Biochemist: The target is the HicB-like antitoxin of toxin-antitoxin system domain-containing protein.

Target sequence: MLYPVYIHPGDNKHAHGVTFPDFPGCFSAADSWEELPAKIQEAVELYFEGETMEIPPPTPLEELVQRPEFEGGVWMMVDIDFSRVRPKAVRINISLPEALVRRIDEYAKAHQMSRSGFLAKVAEEAMRKKHN

Starting binder: DEEDEEEEEIVAAMIKQFRKLLRRTKKKEAIDRFKKIFRVMQRQHGMKPPDEKDLELVLDYLAQ

Modelled complex:
């Protein structure tokens, strides 16, 4: 999916910096223009790793170019692959105690995640601890 | 005030990203990549550059 990113060009002494208008708190940099797409993909994967928040849709570039904070740099449209951090969901049927389901839903809502997002996160965390 | 709060939020988000990177890469690589990003962000936001030795100490502490 194509997202706009704002590049702050570097030079021989300074890396190129990346600003992600749609991913606040995501950071990336590269020593060369050729490395940028790979570094951007890595940063976005890292940003969403272990998170259950919805992936925001891209902000239209025509809106972004009007913002005064974007000065002296260059816009890039980058195709970002989310399949590694948001793999296709498989529908399953499970049965849980009703009171537990209510507690799960309350927790998930408070943390801006879905029921299935919460269950997936907890399962991954539990399985990770057993192999380290 | 607001600039200090924004700077603190940026640094906190950068530390969060650093901790995730430590889980996926070797300590030395994680520190090198973090320092590169930090220098870019300090220039973009006009933040004072920290002493190189102090930065290394903080990153070593966070990586333990």
């Amino acid at each position: 999916m194509l997202y706009p990113v704002y590049i702050h060009p570097g030079d021989n002494k300074h890396a190129h910096g990346v600003t992600f208008p749609d991913f606040p708190g995501c950071f990336s940099a590269a020593d060369s223009w050729e490395e940028l797409p790979a570094k951007i993909q890595e940063a976005v994967e890292l940003y969403f790793e272990g998170e259950t928040m919805e992936i925001p849709p891209p902000t239209p570039l025509e809106e972004l170019v009007q913002r005064p904070e974007f000065e002296g740099g260059v816009w890039m449209m980058v195709d970002i692959d989310f399949s590694r951090v948001r793999p296709k969901a498989v529908r399953i049927n499970i049965s849980l105690p009703e009171a537990l389901v209510r507690r799960i839903d309350e927790y998930a809502k408070a943390h801006q995640m879905s029921r299935s997002g919460f269950l997936a996160k907890v399962a991954e965390e539990a399985m990770r601890k057993k192999h380290n | 005030d607001e600039e200090d709060e924004e700077e603190e939020e940026i640094v906190a988000a950068m530390i969060k990203q650093f901790r995730k990177l430590l889980r996926r890469t070797k300590k030395k690589e994680a520190i090198d990549r973090f320092k590169k990003i930090f220098r870019v962000m300090q220039r973009q936001h006009g933040m004072k550059p920290p002493d190189e030795k102090d930065l290394e100490l903080v990153l070593d502490y966070l990586a333990q």

Structural biologist: All structures and binding outcomes here are computed, not measured.

Biochemist: How does K20L+I37L change binding?

Structural biologist: It is predicted to erode binding sharply. In the binder's first helix, Lys20 hydrogen-bonds to the backbone of target Leu46, Tyr47 and Glu49 and forms a salt bridge with Glu51. Leucine keeps only the contact with Leu46. In the second helix, Leu37 meets target Phe27 and Ser28, as isoleucine does.

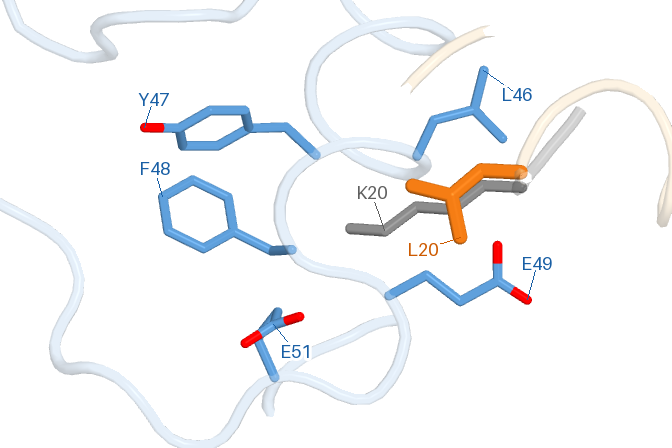
K20L beside target Leu46, Tyr47, Glu49 and Glu51, with the old side chain gray, the new one orange and target residues blue. Here and below, any dashes link polar atoms that lie close in one sampled model; the text counts only contacts that most of the models share.

Biochemist: Would K20L alone hurt the binder's grip?

Structural biologist: Yes, predicted binding weakens, though less severely. The same polar links vanish, and binder Gln17 leaves target Leu46. Backbone carbonyls and a glutamate probably need lysine's charged amine. The milder loss suggests I37L adds a cost in the double mutant, which its contacts don't explain.

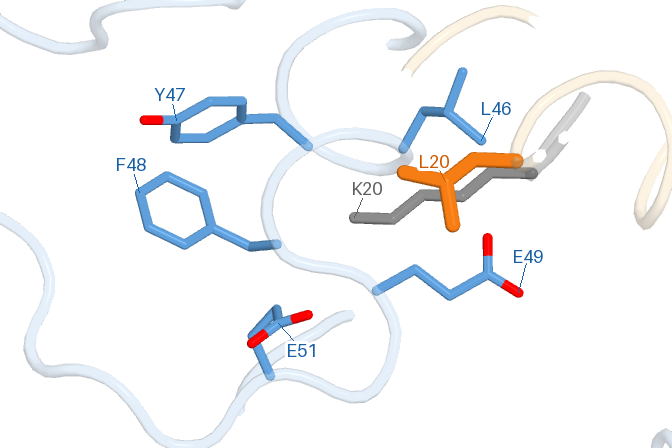
K20L with target Leu46, Tyr47, Glu49 and Glu51.

Biochemist: What does M14R do to the bound state?

Structural biologist: The modelled bound state is greatly destabilised. Met14, in the first helix, lies against target Phe27. Arginine still reaches that ring, but binder Ala13 and Gln17 lose it. I infer that a charge fits poorly in this hydrophobic cluster.

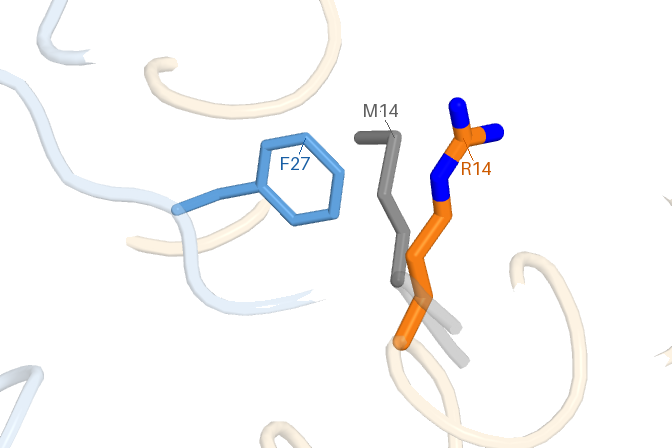
M14R next to target Phe27.

Biochemist: How would I37W+R43L change engagement?

Structural biologist: Predicted engagement is about the same. Tryptophan keeps isoleucine's contacts with target Phe27 and Ser28, while binder position 43 trades target His14 for His8. Binder Val40 gains Phe27 as Ala13 and Gln17 lose it, so the changes may offset one another.

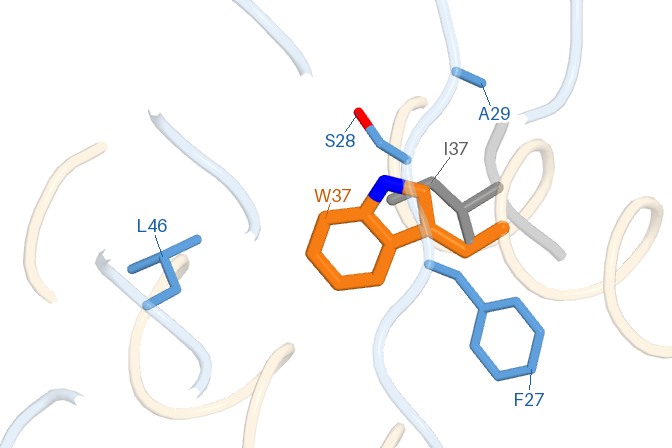
I37W with target Phe27, Ser28, Ala29 and Leu46.

Biochemist: Does the V40A mutant bind less or more avidly than the running best?

Structural biologist: About equally, by prediction. Val40, in the second helix, rests on target Ala15 and Gly17, which alanine only grazes. Binder Arg43 gains a hydrogen bond to the Ala15 backbone. Valine's small contact apparently contributes little.

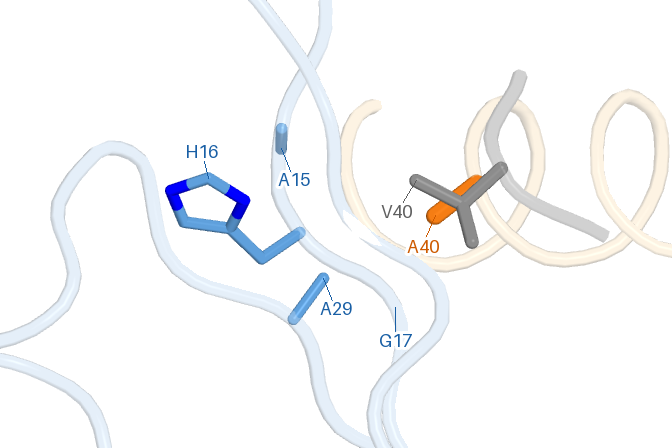
V40A near target Ala15, Gly17 and Ala29.

Biochemist: Would Q44N make the binder better?

Structural biologist: Probably not; the prediction looks unchanged. The shorter amide, late in the second helix, still touches target His8, so either length seems acceptable. The starting design remains the running best.

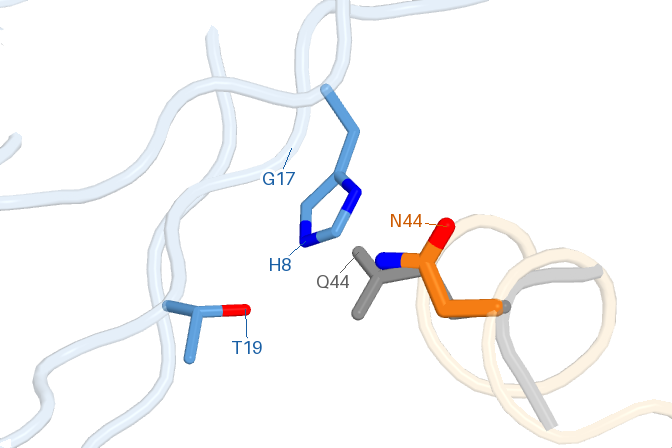
Q44N with target His8, Gly17 and Thr19.

Biochemist: How does R33Q change binding?

Structural biologist: It boosts predicted binding. Arg33, in the second helix, pairs with target Glu42 but sits close to the positive Lys39. Glutamine gives up the salt bridge, lies against Lys39 and hydrogen-bonds to the target's Ala29 backbone. Removing repulsion while adding that bond plausibly explains the gain. Binder Leu21 also picks up Glu42. This mutant becomes the running best.

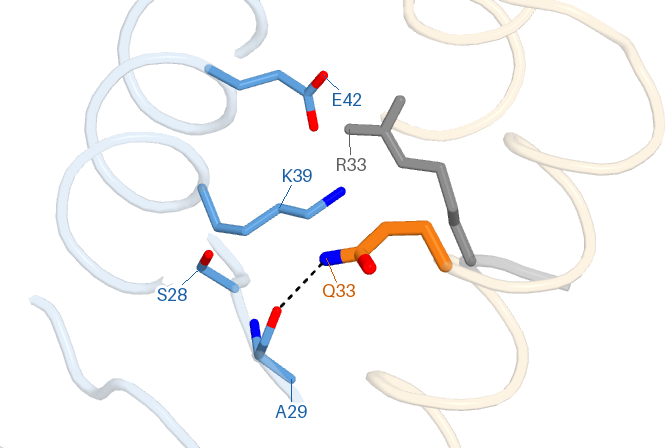
R33Q among target Ala29, Lys39 and Glu42.

Biochemist: Would T25R hurt the grip?

Structural biologist: No, binding is expected to hold steady. Thr25, in a binder loop, only brushes target Glu42. Arginine forms a salt bridge there but also approaches target Lys39, so attraction and repulsion may cancel.

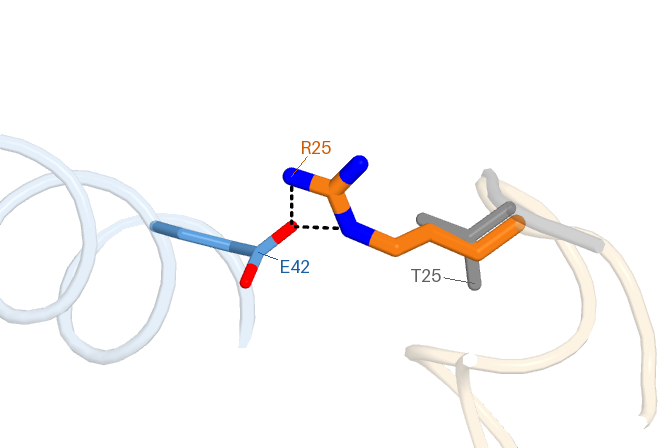
T25R beside target Glu42.

Biochemist: How would you characterise the impact of I10L+R43K on the bound state?

Structural biologist: It is essentially unaltered in the prediction. Both replacements are conservative. Leu10, in the first helix, keeps target Phe27, and Lys43 keeps target His14. Lysine adds a salt bridge to target Asp11, without evident benefit.

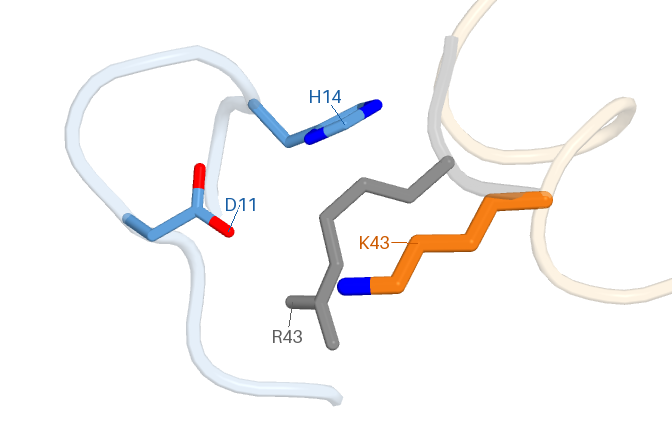
R43K with target Asp11 and His14.

Biochemist: How would K16T change engagement?

Structural biologist: It leaves predicted engagement about unchanged. Lys16, in the first helix, forms a salt bridge with target Glu51, whereas threonine has no lasting partner. That bridge seems dispensable, perhaps because binder Lys20 also pairs with Glu51.

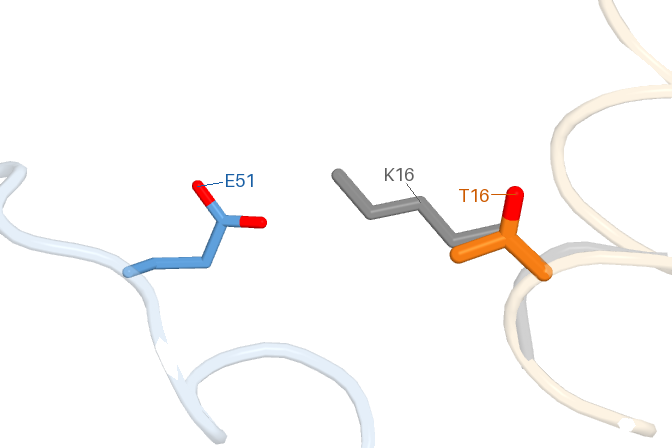
K16T near target Glu51.

Biochemist: Does A13D+I37E bind less or more avidly than the running best?

Structural biologist: Far less avidly, the prediction says. Binder Ala13 and Ile37 both contact target Phe27. The acids retain that contact, with Asp13 also reaching target Gly25, but neither gains a salt bridge. Shielding carboxylates from water against an aromatic ring is probably costly, though I can't divide the blame.

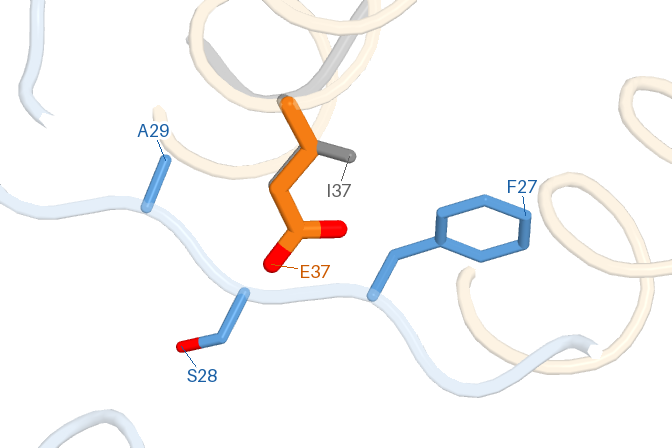
I37E with target Phe27, Ser28 and Ala29.

Biochemist: Would L21F make the binder better?

Structural biologist: Probably not; predicted binding is worse. Like leucine, this first-helix phenylalanine touches target Glu42 and Leu46. Binder Arg24 gains a salt bridge with target Glu49, but binder Gln17 loses Leu46. The larger ring may disturb the fit there.

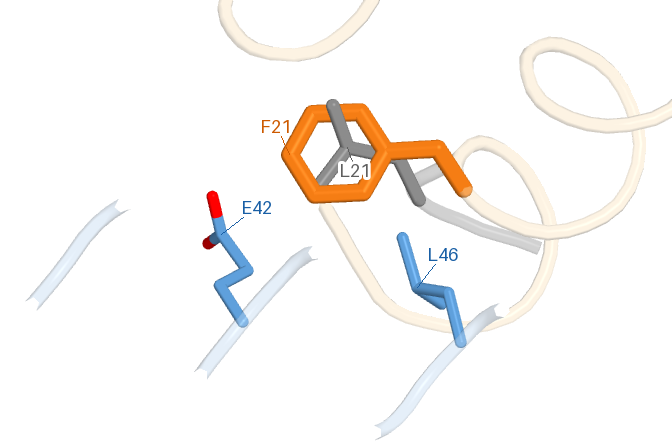
L21F against target Glu42 and Leu46.

Biochemist: How does I10W+Q33E change binding?

Structural biologist: It erodes predicted binding. Tryptophan scarcely reaches target Phe27, which isoleucine contacts well. Glu33 gains a salt bridge with target Lys39 but loses the hydrogen bond to the Ala29 backbone, since a carboxylate cannot donate one as glutamine can. Either replacement could be responsible.

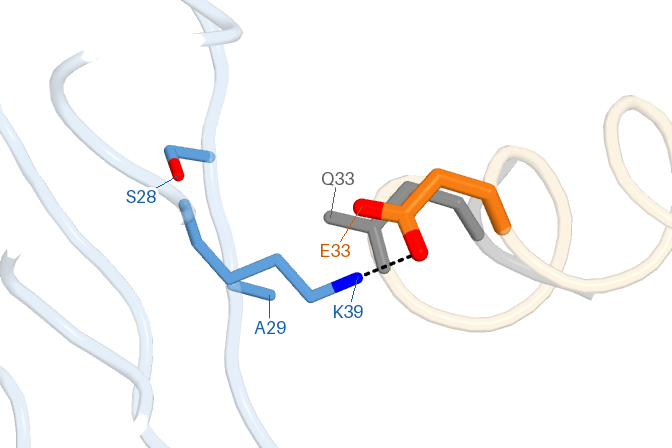
Q33E with target Ser28, Ala29 and Lys39.

Biochemist: Would T25K+K36V hurt the grip?

Structural biologist: Yes, predicted binding weakens greatly. Lys25 finds no stable partner. In the second helix, Lys36 lies along target Ala15, Ala29 and Ala30 and forms a salt bridge with Asp31; valine touches only Gly17. The binder shifts position, and its Ile10 and Ala13 leave target Phe27. Losing Lys36 is the likelier cause, though it isn't isolated.

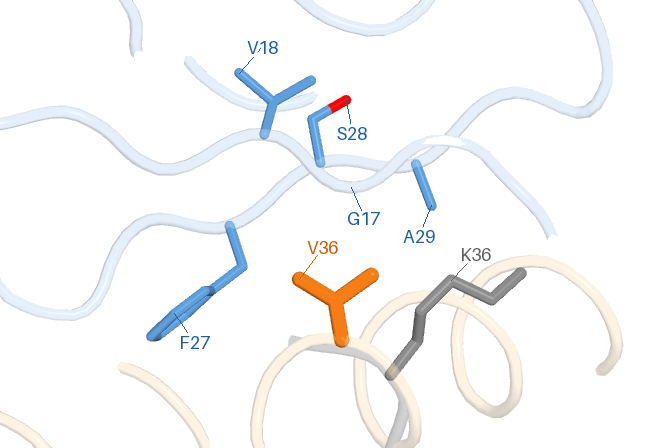
K36V with target Gly17, Val18, Phe27, Ser28 and Ala29, the old binder overlaid on the new pose.

Biochemist: What does K16M+K36E do to the bound state?

Structural biologist: The computed bound state is strongly destabilised. Met16 drops the bridge to target Glu51, a loss tolerated in K16T. Glu36 touches target His14 and Ala15 but loses Asp31, whose charge it now shares. Binder Gln33 also loses its backbone hydrogen bond. This again points to Lys36, though both mutants replacing it carry a second change.

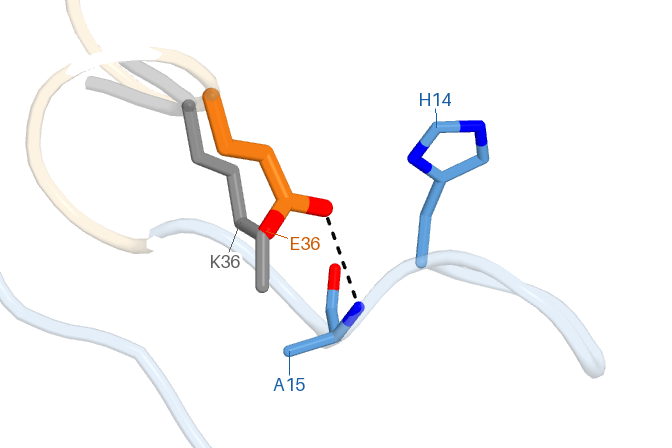
K36E near target His14 and Ala15, the old binder overlaid on the new pose.

Biochemist: How would V40Y+P49V change engagement?

Structural biologist: It strengthens predicted engagement greatly. Where Val40 meets only target Ala15 and Gly17, tyrosine lies across His8, Gly17 and Val18 on the target's strands and hydrogen-bonds to His8 and Thr19. A large ring with a hydroxyl seems to use a surface that valine and alanine leave vacant. Binder loop position 49 has no steady target contact before or after, so tyrosine is the likelier source, although neither replacement appears alone. Both are kept.

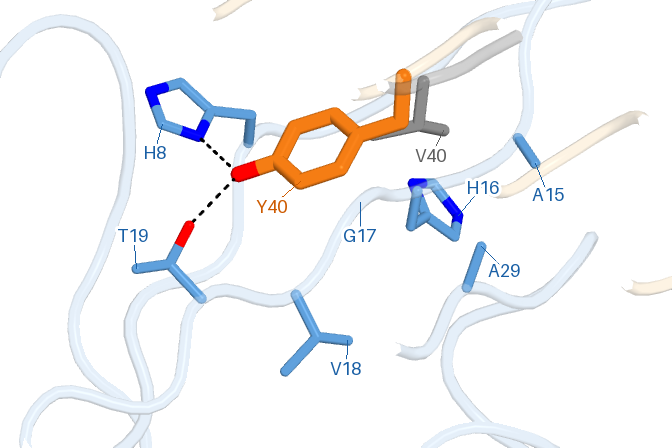
V40Y with target His8, Ala15, Gly17, Val18 and Thr19.

Biochemist: Which design is best overall?

Structural biologist: That one, carrying R33Q+V40Y+P49V. It is predicted to bind far better than the start, with a confidently modelled interface.

Final binder: DEEDEEEEEIVAAMIKQFRKLLRRTKKKEAIDQFKKIFRYMQRQHGMKVPDEKDLELVLDYLAQ

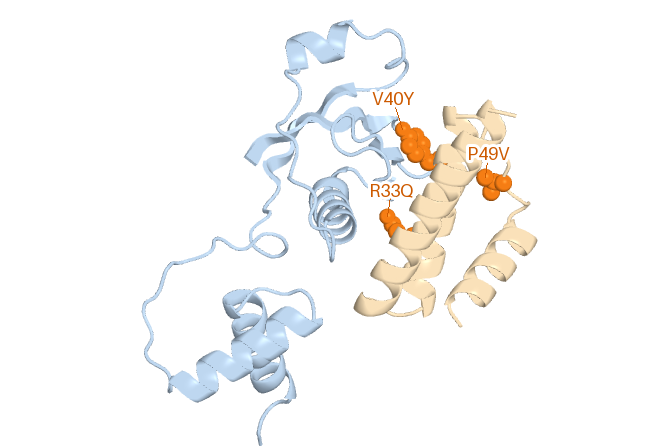
The final complex, with the target pale blue, the binder pale orange and side chains differing from the start as orange spheres.

Biochemist: What does this target want from a binder?

Structural biologist: The predictions favor an uncharged, largely hydrophobic surround for target Phe27, supplied by binder Ile10, Ala13, Met14, Ile37 and Met41, with Gln17 hydrogen-bonding to its backbone. Beside target Leu46, they favor leucine over phenylalanine at binder position 21.

They also favor specific polar partners: binder Lys20 for the target backbone around Leu46 and for Glu51, neutral Gln33 for the Ala29 backbone beside Lys39, probably Lys36 for Asp31, and probably Tyr40 for His8 and Thr19. Binder positions 16, 43 and 44 look more forgiving.

They argue against charges facing target Phe27, an unrelieved positive charge near target Lys39, and replacing binder Lys20 or, less certainly, Lys36. An extra salt bridge is no guarantee of better predicted binding.